The binder covers a largely helical face of a PIN-family toxin component from Bdellovibrionales, a surface of exposed leucines and other nonpolar side chains bordered by a loop and charged residues. The structures here are computed, and every statement about binding is a prediction drawn from a modeled interface.

Target: MIRAVVDTNITVSALLFGGLPLKVVQAALSKKFIWVTSPFLIEEAERVMSSDKFGLTAHEMKTLTSPIFSIAEIVIPTQTINAIPRCPADNRVLECAVEGKCTYIVSGDRRDLLVLKKFQNVDIITARQFMDRI

Starting binder, a 78-residue minibinder: MRSKESRKYLKPMLNAQAQLIVLLFKDSPEAREAIEELLKALKELDESESDEEEEENIKKVFEALAEFWDRFGRSKRR

The predicted pose of the binder on its target:
Amino acid sequence: MIRAVVDTNITVSALLFGGLPLKVVQAALSKKFIWVTSPFLIEEAERVMSSDKFGLTAHEMKTLTSPIFSIAEIVIPTQTINAIPRCPADNRVLECAVEGKCTYIVSGDRRDLLVLKKFQNVDIITARQFMDRI
Amino acid sequence: MRSKESRKYLKPMLNAQAQLIVLLFKDSPEAREAIEELLKALKELDESESDEEEEENIKKVFEALAEFWDRFGRSKRR
Repeated sequence: MIRAVVDTNITVSALLFGGLPLKVVQAALSKKFIWVTSPFLIEEAERVMSSDKFGLTAHEMKTLTSPIFSIAEIVIPTQTINAIPRCPADNRVLECAVEGKCTYIVSGDRRDLLVLKKFQNVDIITARQFMDRI
Repeated sequence: MRSKESRKYLKPMLNAQAQLIVLLFKDSPEAREAIEELLKALKELDESESDEEEEENIKKVFEALAEFWDRFGRSKRR
């Protein structure tokens, strides 16, 4: 079964706007792939959702996010990767994918990450490319 | 009362959450009544006639969501 990390921007976009990002989450629900995530990626998504413009209480934010992440397999990275020194958050995505033994990282707008195209055995692709392959 | 701008963001978020619940639990008869209550709360939100009513109905949808996940969370993921 395909194992993939789904970038925080895709997760948040699924919750806010639907569309292609929501189709990625739906594919995980339909067990077309195993969604792998980490505490860092969960916290990153929650930090975005905590923006004042949304007006969410802490309880409301958790009500929206916790069930979505319950679909995912959570891994705790044990390796430190510094392949992208200018963007530490992108390294956290790489660490998650390696720990989770993933074949894909599905990314939307992480330019330094997408430029790599591949890291070790992990292909770094867009949501459009991913949905075409599953 | 949260701002009118925030309520504009929250209404699509709450609808997206309901869509995911319907998909996740579509074959779970034990969840059907709770899903119907959630959808009813969303309909009442959509029918709100004032800012005060809209805020109250947003809170009711959040309460229904929280209760739903308290009852059906994790046990449905198996």

Helix 1 of the binder runs from target K53 and F54 past L16 and L22 to L29, while helix 3 lies against target E60, T63, L64 and P67. Each step mutates the reference, the best design so far.

## Step 1: A16P/F62N

Binder A16, in helix 1, grazes target A14 and L15, while F62, in helix 3, rests on target L56, E60, T63 and L64. The variant is predicted to bind far less tightly than the reference. No reliable pose emerges. Proline probably disturbs the helix and asparagine cannot replace the aromatic ring, so either could be responsible.

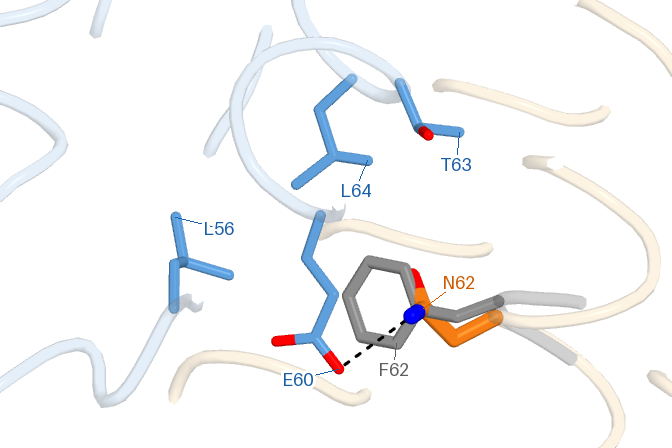
F62N near target L56, E60, T63 and L64, with the old side chain gray, the new one orange and target residues blue. In every panel, a dashed line is a polar contact in that particular model; the text goes by what most predictions agree on, which may be fewer bonds.

## Step 2: L10K/A66V

Binder L10 sits on target L56, and A66, in helix 3, brushes target H59 and T63. The predicted outcome is a loss. K10 hydrogen-bonds to the target's G55 backbone and V66 meets target H59, but binder R2 and S6 lose their polar contacts. The lysine may displace R2 from this loop.

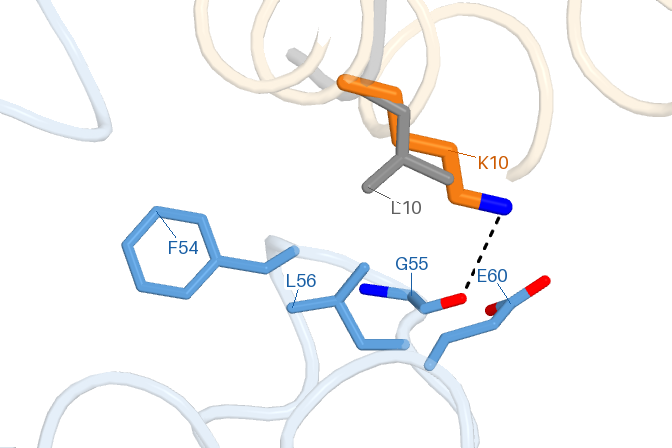
L10K beside target F54, G55, L56 and E60.

## Step 3: L20A/F62E

Binder L20 lies on target L22 and I68, and F62 covers the patch around target L64. With L20A/F62E, the modeled hold loosens sharply. Again the complex has no dependable pose. Both mutations remove nonpolar surface, and the glutamate may also be repelled by target E60.

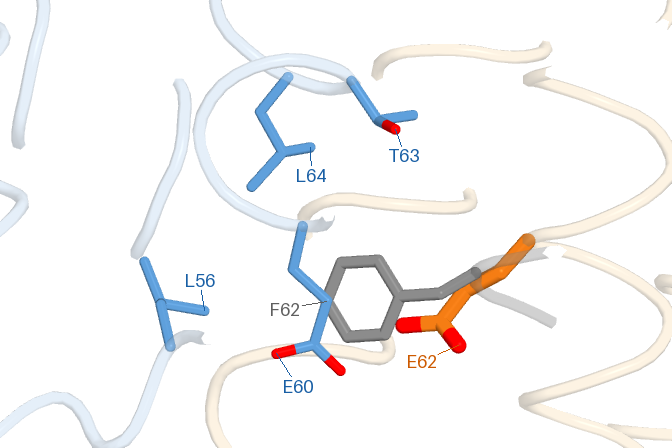
F62E with target L56, E60, T63 and L64.

## Step 4: L24V

Binder L24, further along helix 1, leans on target L29. L24V is predicted to be a stronger binder and becomes the reference. Valine keeps L29 and adds target Q26, while binder Q19 and L20 pick up target L22 and V25. The shorter side chain probably lets the helix settle closer, though binder R74 now approaches the like-charged target K31.

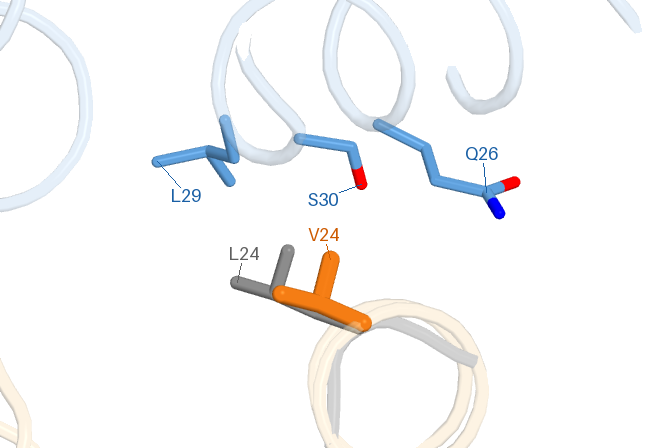
L24V near target Q26, L29 and S30, with the old binder laid onto the new pose.

## Step 5: R2N/Q17I

Binder R2, in the N-terminal loop, hydrogen-bonds to the target's G55 backbone and forms a salt bridge with its E60; Q17 lies against target L64. The modeled complex suggests much looser binding. I17 reaches target L15, L64 and I68, but N2 holds nothing steadily. Binder R7 takes over the partners of R2, while S6 and L10 lose contacts, so rearrangement at this end may be the cost.

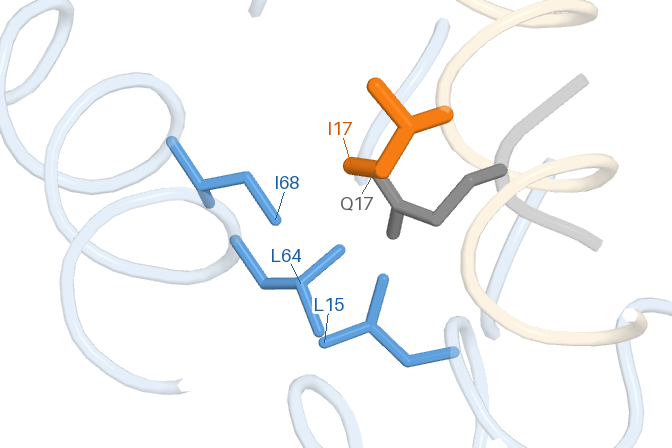
Q17I among target L15, L64 and I68.

## Step 6: A16V/L23G

Binder A16 only skims target A14, L15, F17, G18 and L22, and L23 rests on target Q26. This complex is predicted to be tighter, and both mutations are kept. V16 now sits against target L15, F17, G18 and L22. G23 nearly lets go of target Q26, which gains a hydrogen bond from the binder's Q19 backbone, and binder R74 leaves target K31. Better filling at 16 and clearance at 23 could both contribute.

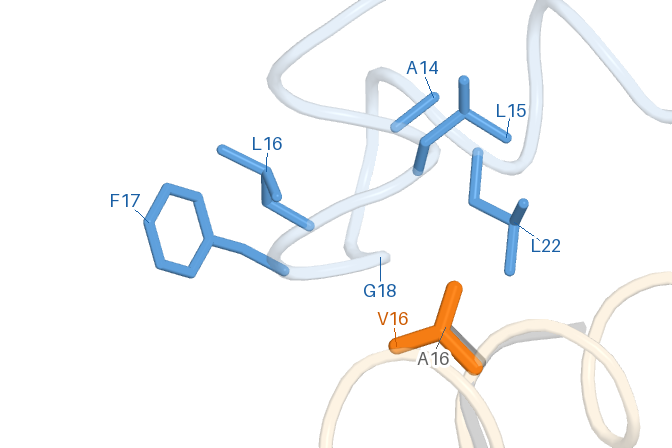
A16V against target A14, L15, L16, F17, G18 and L22.

## Step 7: S6M/V24W

Binder S6 hydrogen-bonds to the target's K53 backbone, and V24 contacts target Q26 and L29. The computed outcome is a large loss. M6 touches target G55 without a hydrogen bond, and W24 spans target L29 and I71. Binder Y9, Q19 and F62 each shed a contact, as though the bulky ring were prying the binder away, although the serine's loss may matter too.

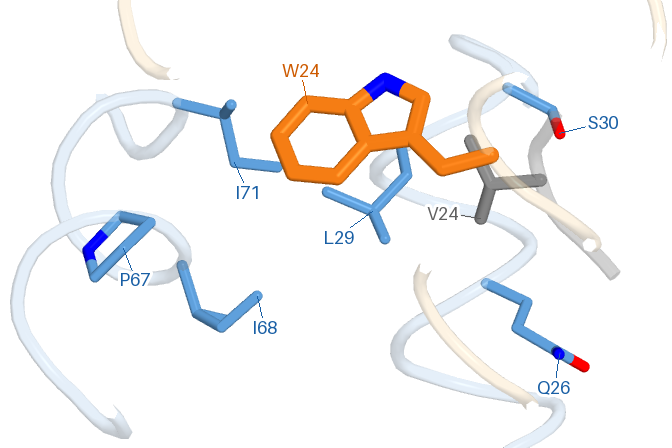
V24W near target Q26, L29, S30, P67, I68 and I71.

## Step 8: L10M/M13I/V24H

Binder L10 contacts target L56, M13 lies on target L16 and F54, and V24 meets target Q26 and L29. The predicted hold loosens. M10 keeps L56, but I13 no longer reaches F54, and H24 trades Q26 for packing and a hydrogen bond with target S30. Shorter reach at 13 and extra bulk at 24 are both plausible causes.

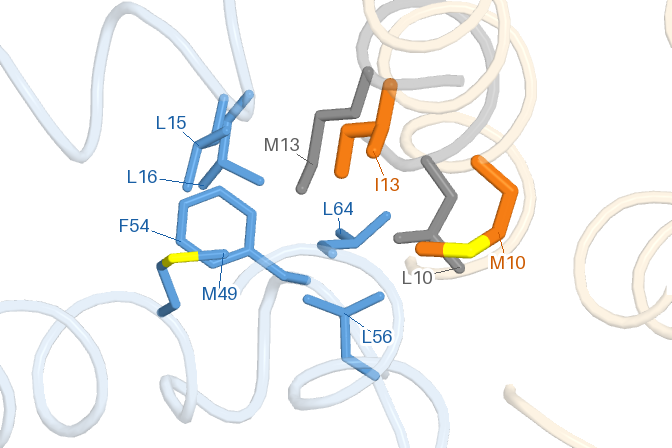
M13I and L10M with target L15, L16, M49, F54, L56 and L64.

## Step 9: L10V/P12A/V16N

Binder L10 rests on target L56, P12 has no steady partner, and V16 sits against target L15, F17, G18 and L22. The variant is a stronger binder in the model, and all three mutations carry forward. N16 hydrogen-bonds to the backbone of target L15 and L16, while V10 and A12 make only glancing contact. Binder M13 gains target L56 as F62 releases it, Q17 hydrogen-bonds to the target's L64 backbone, and L65 meets target T63. The amide seems well matched to exposed backbone, but removing proline may also steady helix 1.

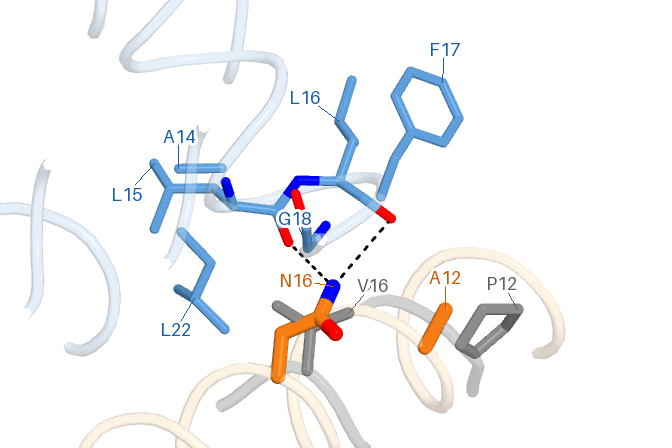
V16N and P12A near target A14, L15, L16, F17, G18 and L22.

## Step 10: S6Q

Binder S6 holds the backbone of target K53. The modeled complex suggests essentially unchanged binding, so serine stays. Q6 hydrogen-bonds to the backbone of target D52 instead and lies along F54 and G55. One backbone partner apparently serves as well as the other.

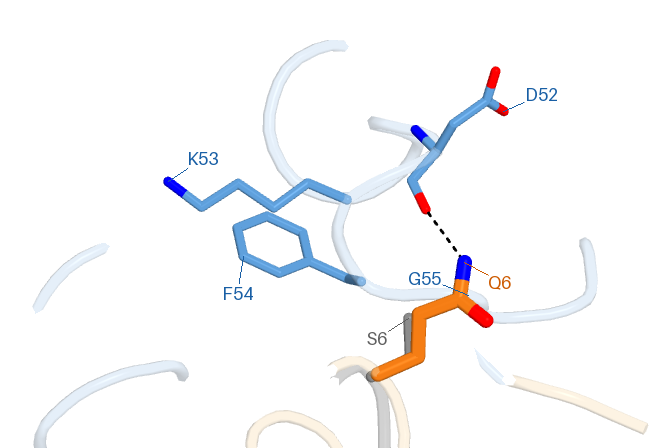
S6Q beside target D52, K53, F54 and G55.

## Step 11: L14M/N16M/L20I

Binder L14 grazes target L64, N16 bonds to the backbone of target L15 and L16, and L20 spans target L22, V25, Q26, L29 and I68. The variant is predicted to bind less tightly. M14 finds no steady partner, M16 swaps the hydrogen bonds for packing on target L15 and L22, and I20 loses L29 and I68. The changes at 16 and 20 are the likelier causes.

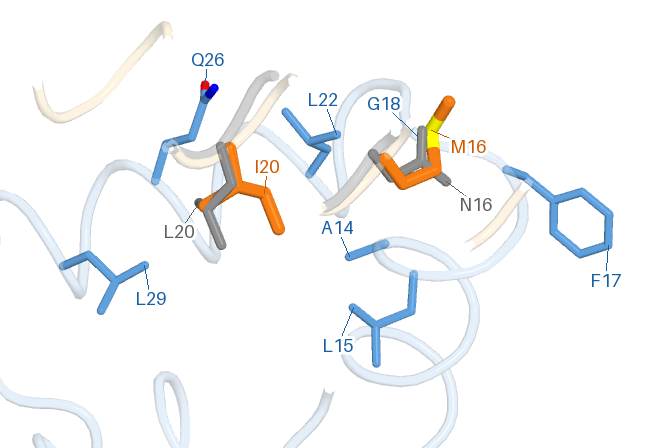
L20I and N16M with target A14, L15, F17, G18, L22, Q26 and L29.

## Step 12: M13F

Binder M13 nestles among target L16, F54, L56 and L64. The predicted outcome is no real change, and methionine remains. F13 keeps those partners and adds target L15 and M49. The pocket seems to accept a ring, but the contacts do not explain why the extra packing earns nothing.

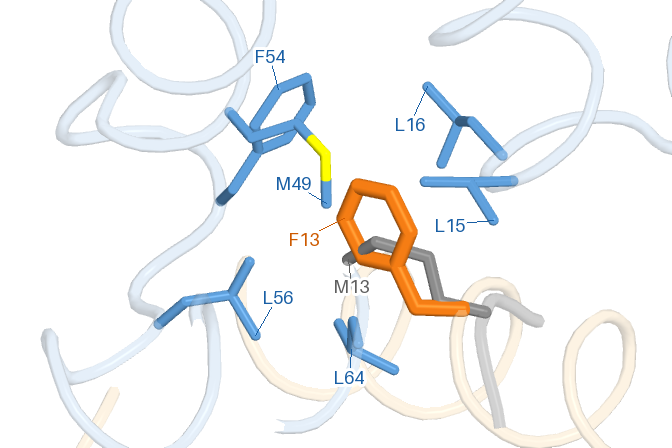
M13F among target L15, L16, M49, F54, L56 and L64.

## Step 13: Q17M

Binder Q17 lies on target L64 and hydrogen-bonds to its backbone. With Q17M, the computed hold is about the same, and the reference stands. M17 gives up the bond but contacts both target L64 and I68, so added nonpolar packing probably offsets the loss.

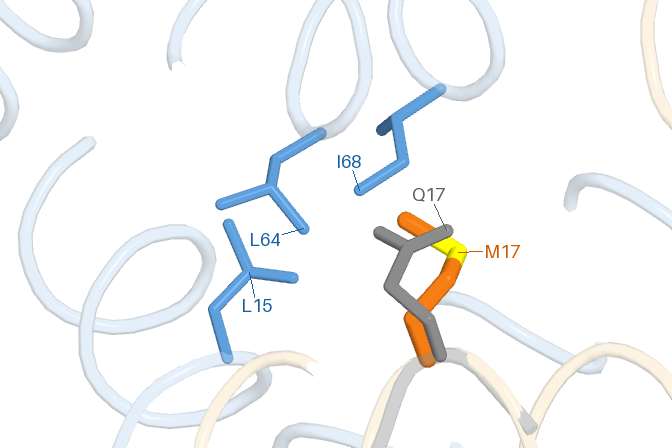
Q17M next to target L15, L64 and I68.

## Step 14: R2Y/V24L

Binder R2 engages target G55 and E60, while V24 rests on target Q26 and L29. R2Y/V24L is expected to be a weaker binder. Y2 replaces the salt bridge with a hydrogen bond to E60 and merely leans on G55. L24 keeps valine's partners, but binder L20 loses target V25. Reversing step 4 probably hurts, and losing the charge may add to it.

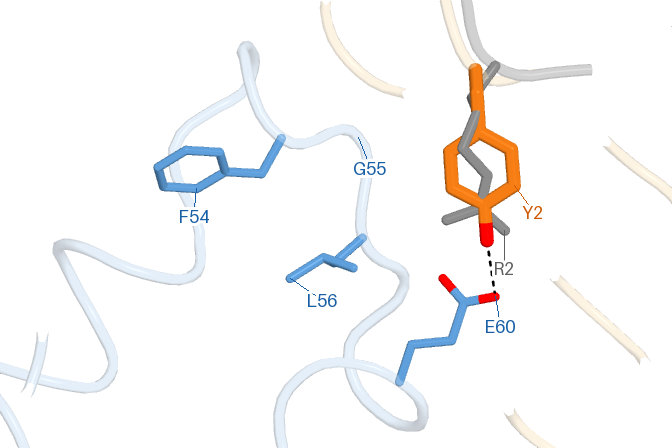
R2Y near target F54, G55, L56 and E60.

## Step 15: L20P/R77L

Binder L20 fills the space among target L22, V25, Q26, L29 and I68, and R77, in the C-terminal loop, brushes target K31. The model suggests far looser binding. P20 retains only L22 and Q26, and L77 has no steady contact. Proline is the likelier cause, since it both removes packing and breaks the helix's hydrogen bonding.

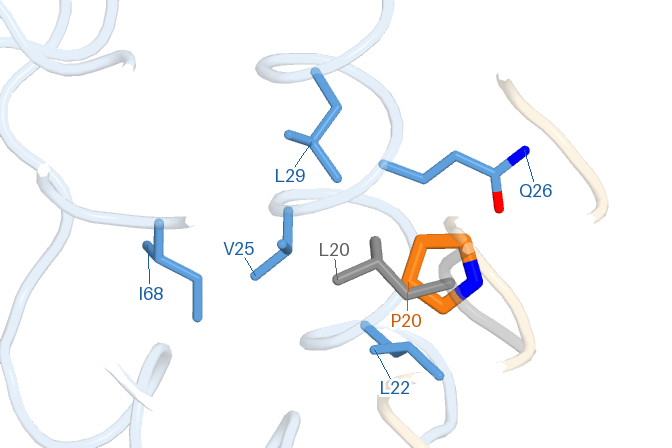
L20P with target L22, V25, Q26, L29 and I68.

## Step 16: R2K

Binder R2 bonds to the target's G55 backbone and pairs with its E60. The variant is predicted to bind about as tightly as the reference, so arginine stays. K2 reproduces both interactions, suggesting that a long, positive side chain is what counts.

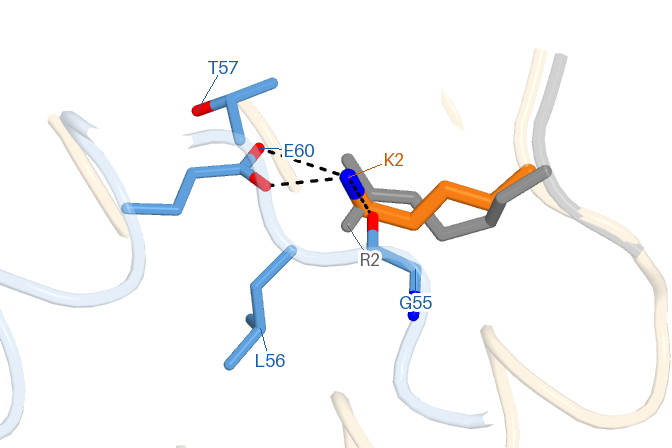
R2K beside target G55, L56, T57 and E60.

## What the target wants

The best design comes from step 9. It carries L10V/P12A/A16N/L23G/L24V relative to the start and is predicted to bind far better, with a confidently modeled interface.

Final binder: MRSKESRKYVKAMLNNQAQLIVGVFKDSPEAREAIEELLKALKELDESESDEEEEENIKKVFEALAEFWDRFGRSKRR

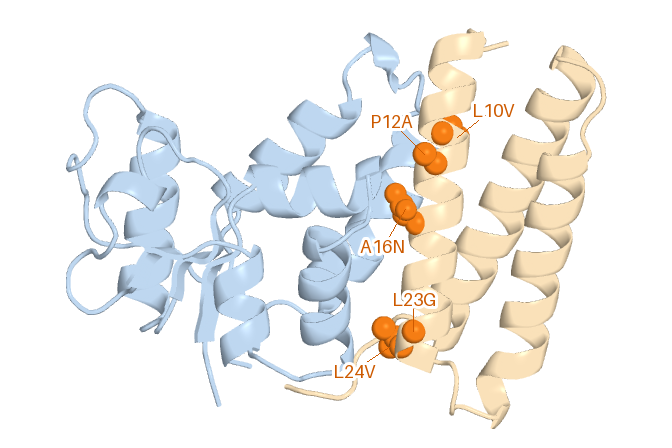
The whole final complex, with the target pale blue, the binder pale orange and side chains that differ from the start as orange spheres.

The predictions favor a nonpolar core of binder residues: methionine or phenylalanine at 13 against target L16, F54, L56 and L64, leucine at 20 between target L22 and I68, and phenylalanine at 62 over target T63 and L64. Binder Y9 and W69 flank it, on target F54 and P67. Position 17 takes glutamine or methionine equally well.

Around that core, the models favor polar side chains that reach the target's backbone: asparagine at 16, serine or glutamine at 6, and arginine or lysine at 2, which also pairs with target E60. Near target Q26 and L29, they prefer a compact valine at 24.

They argue against bulk at 24, proline in the contact face of helix 1, shorter reach at 13 or 20, polar replacements at 62, and losing the charge at 2. These warnings mostly rest on combined mutations, as does the case for V10, A12, N16 and G23; only L24V shows a predicted gain on its own.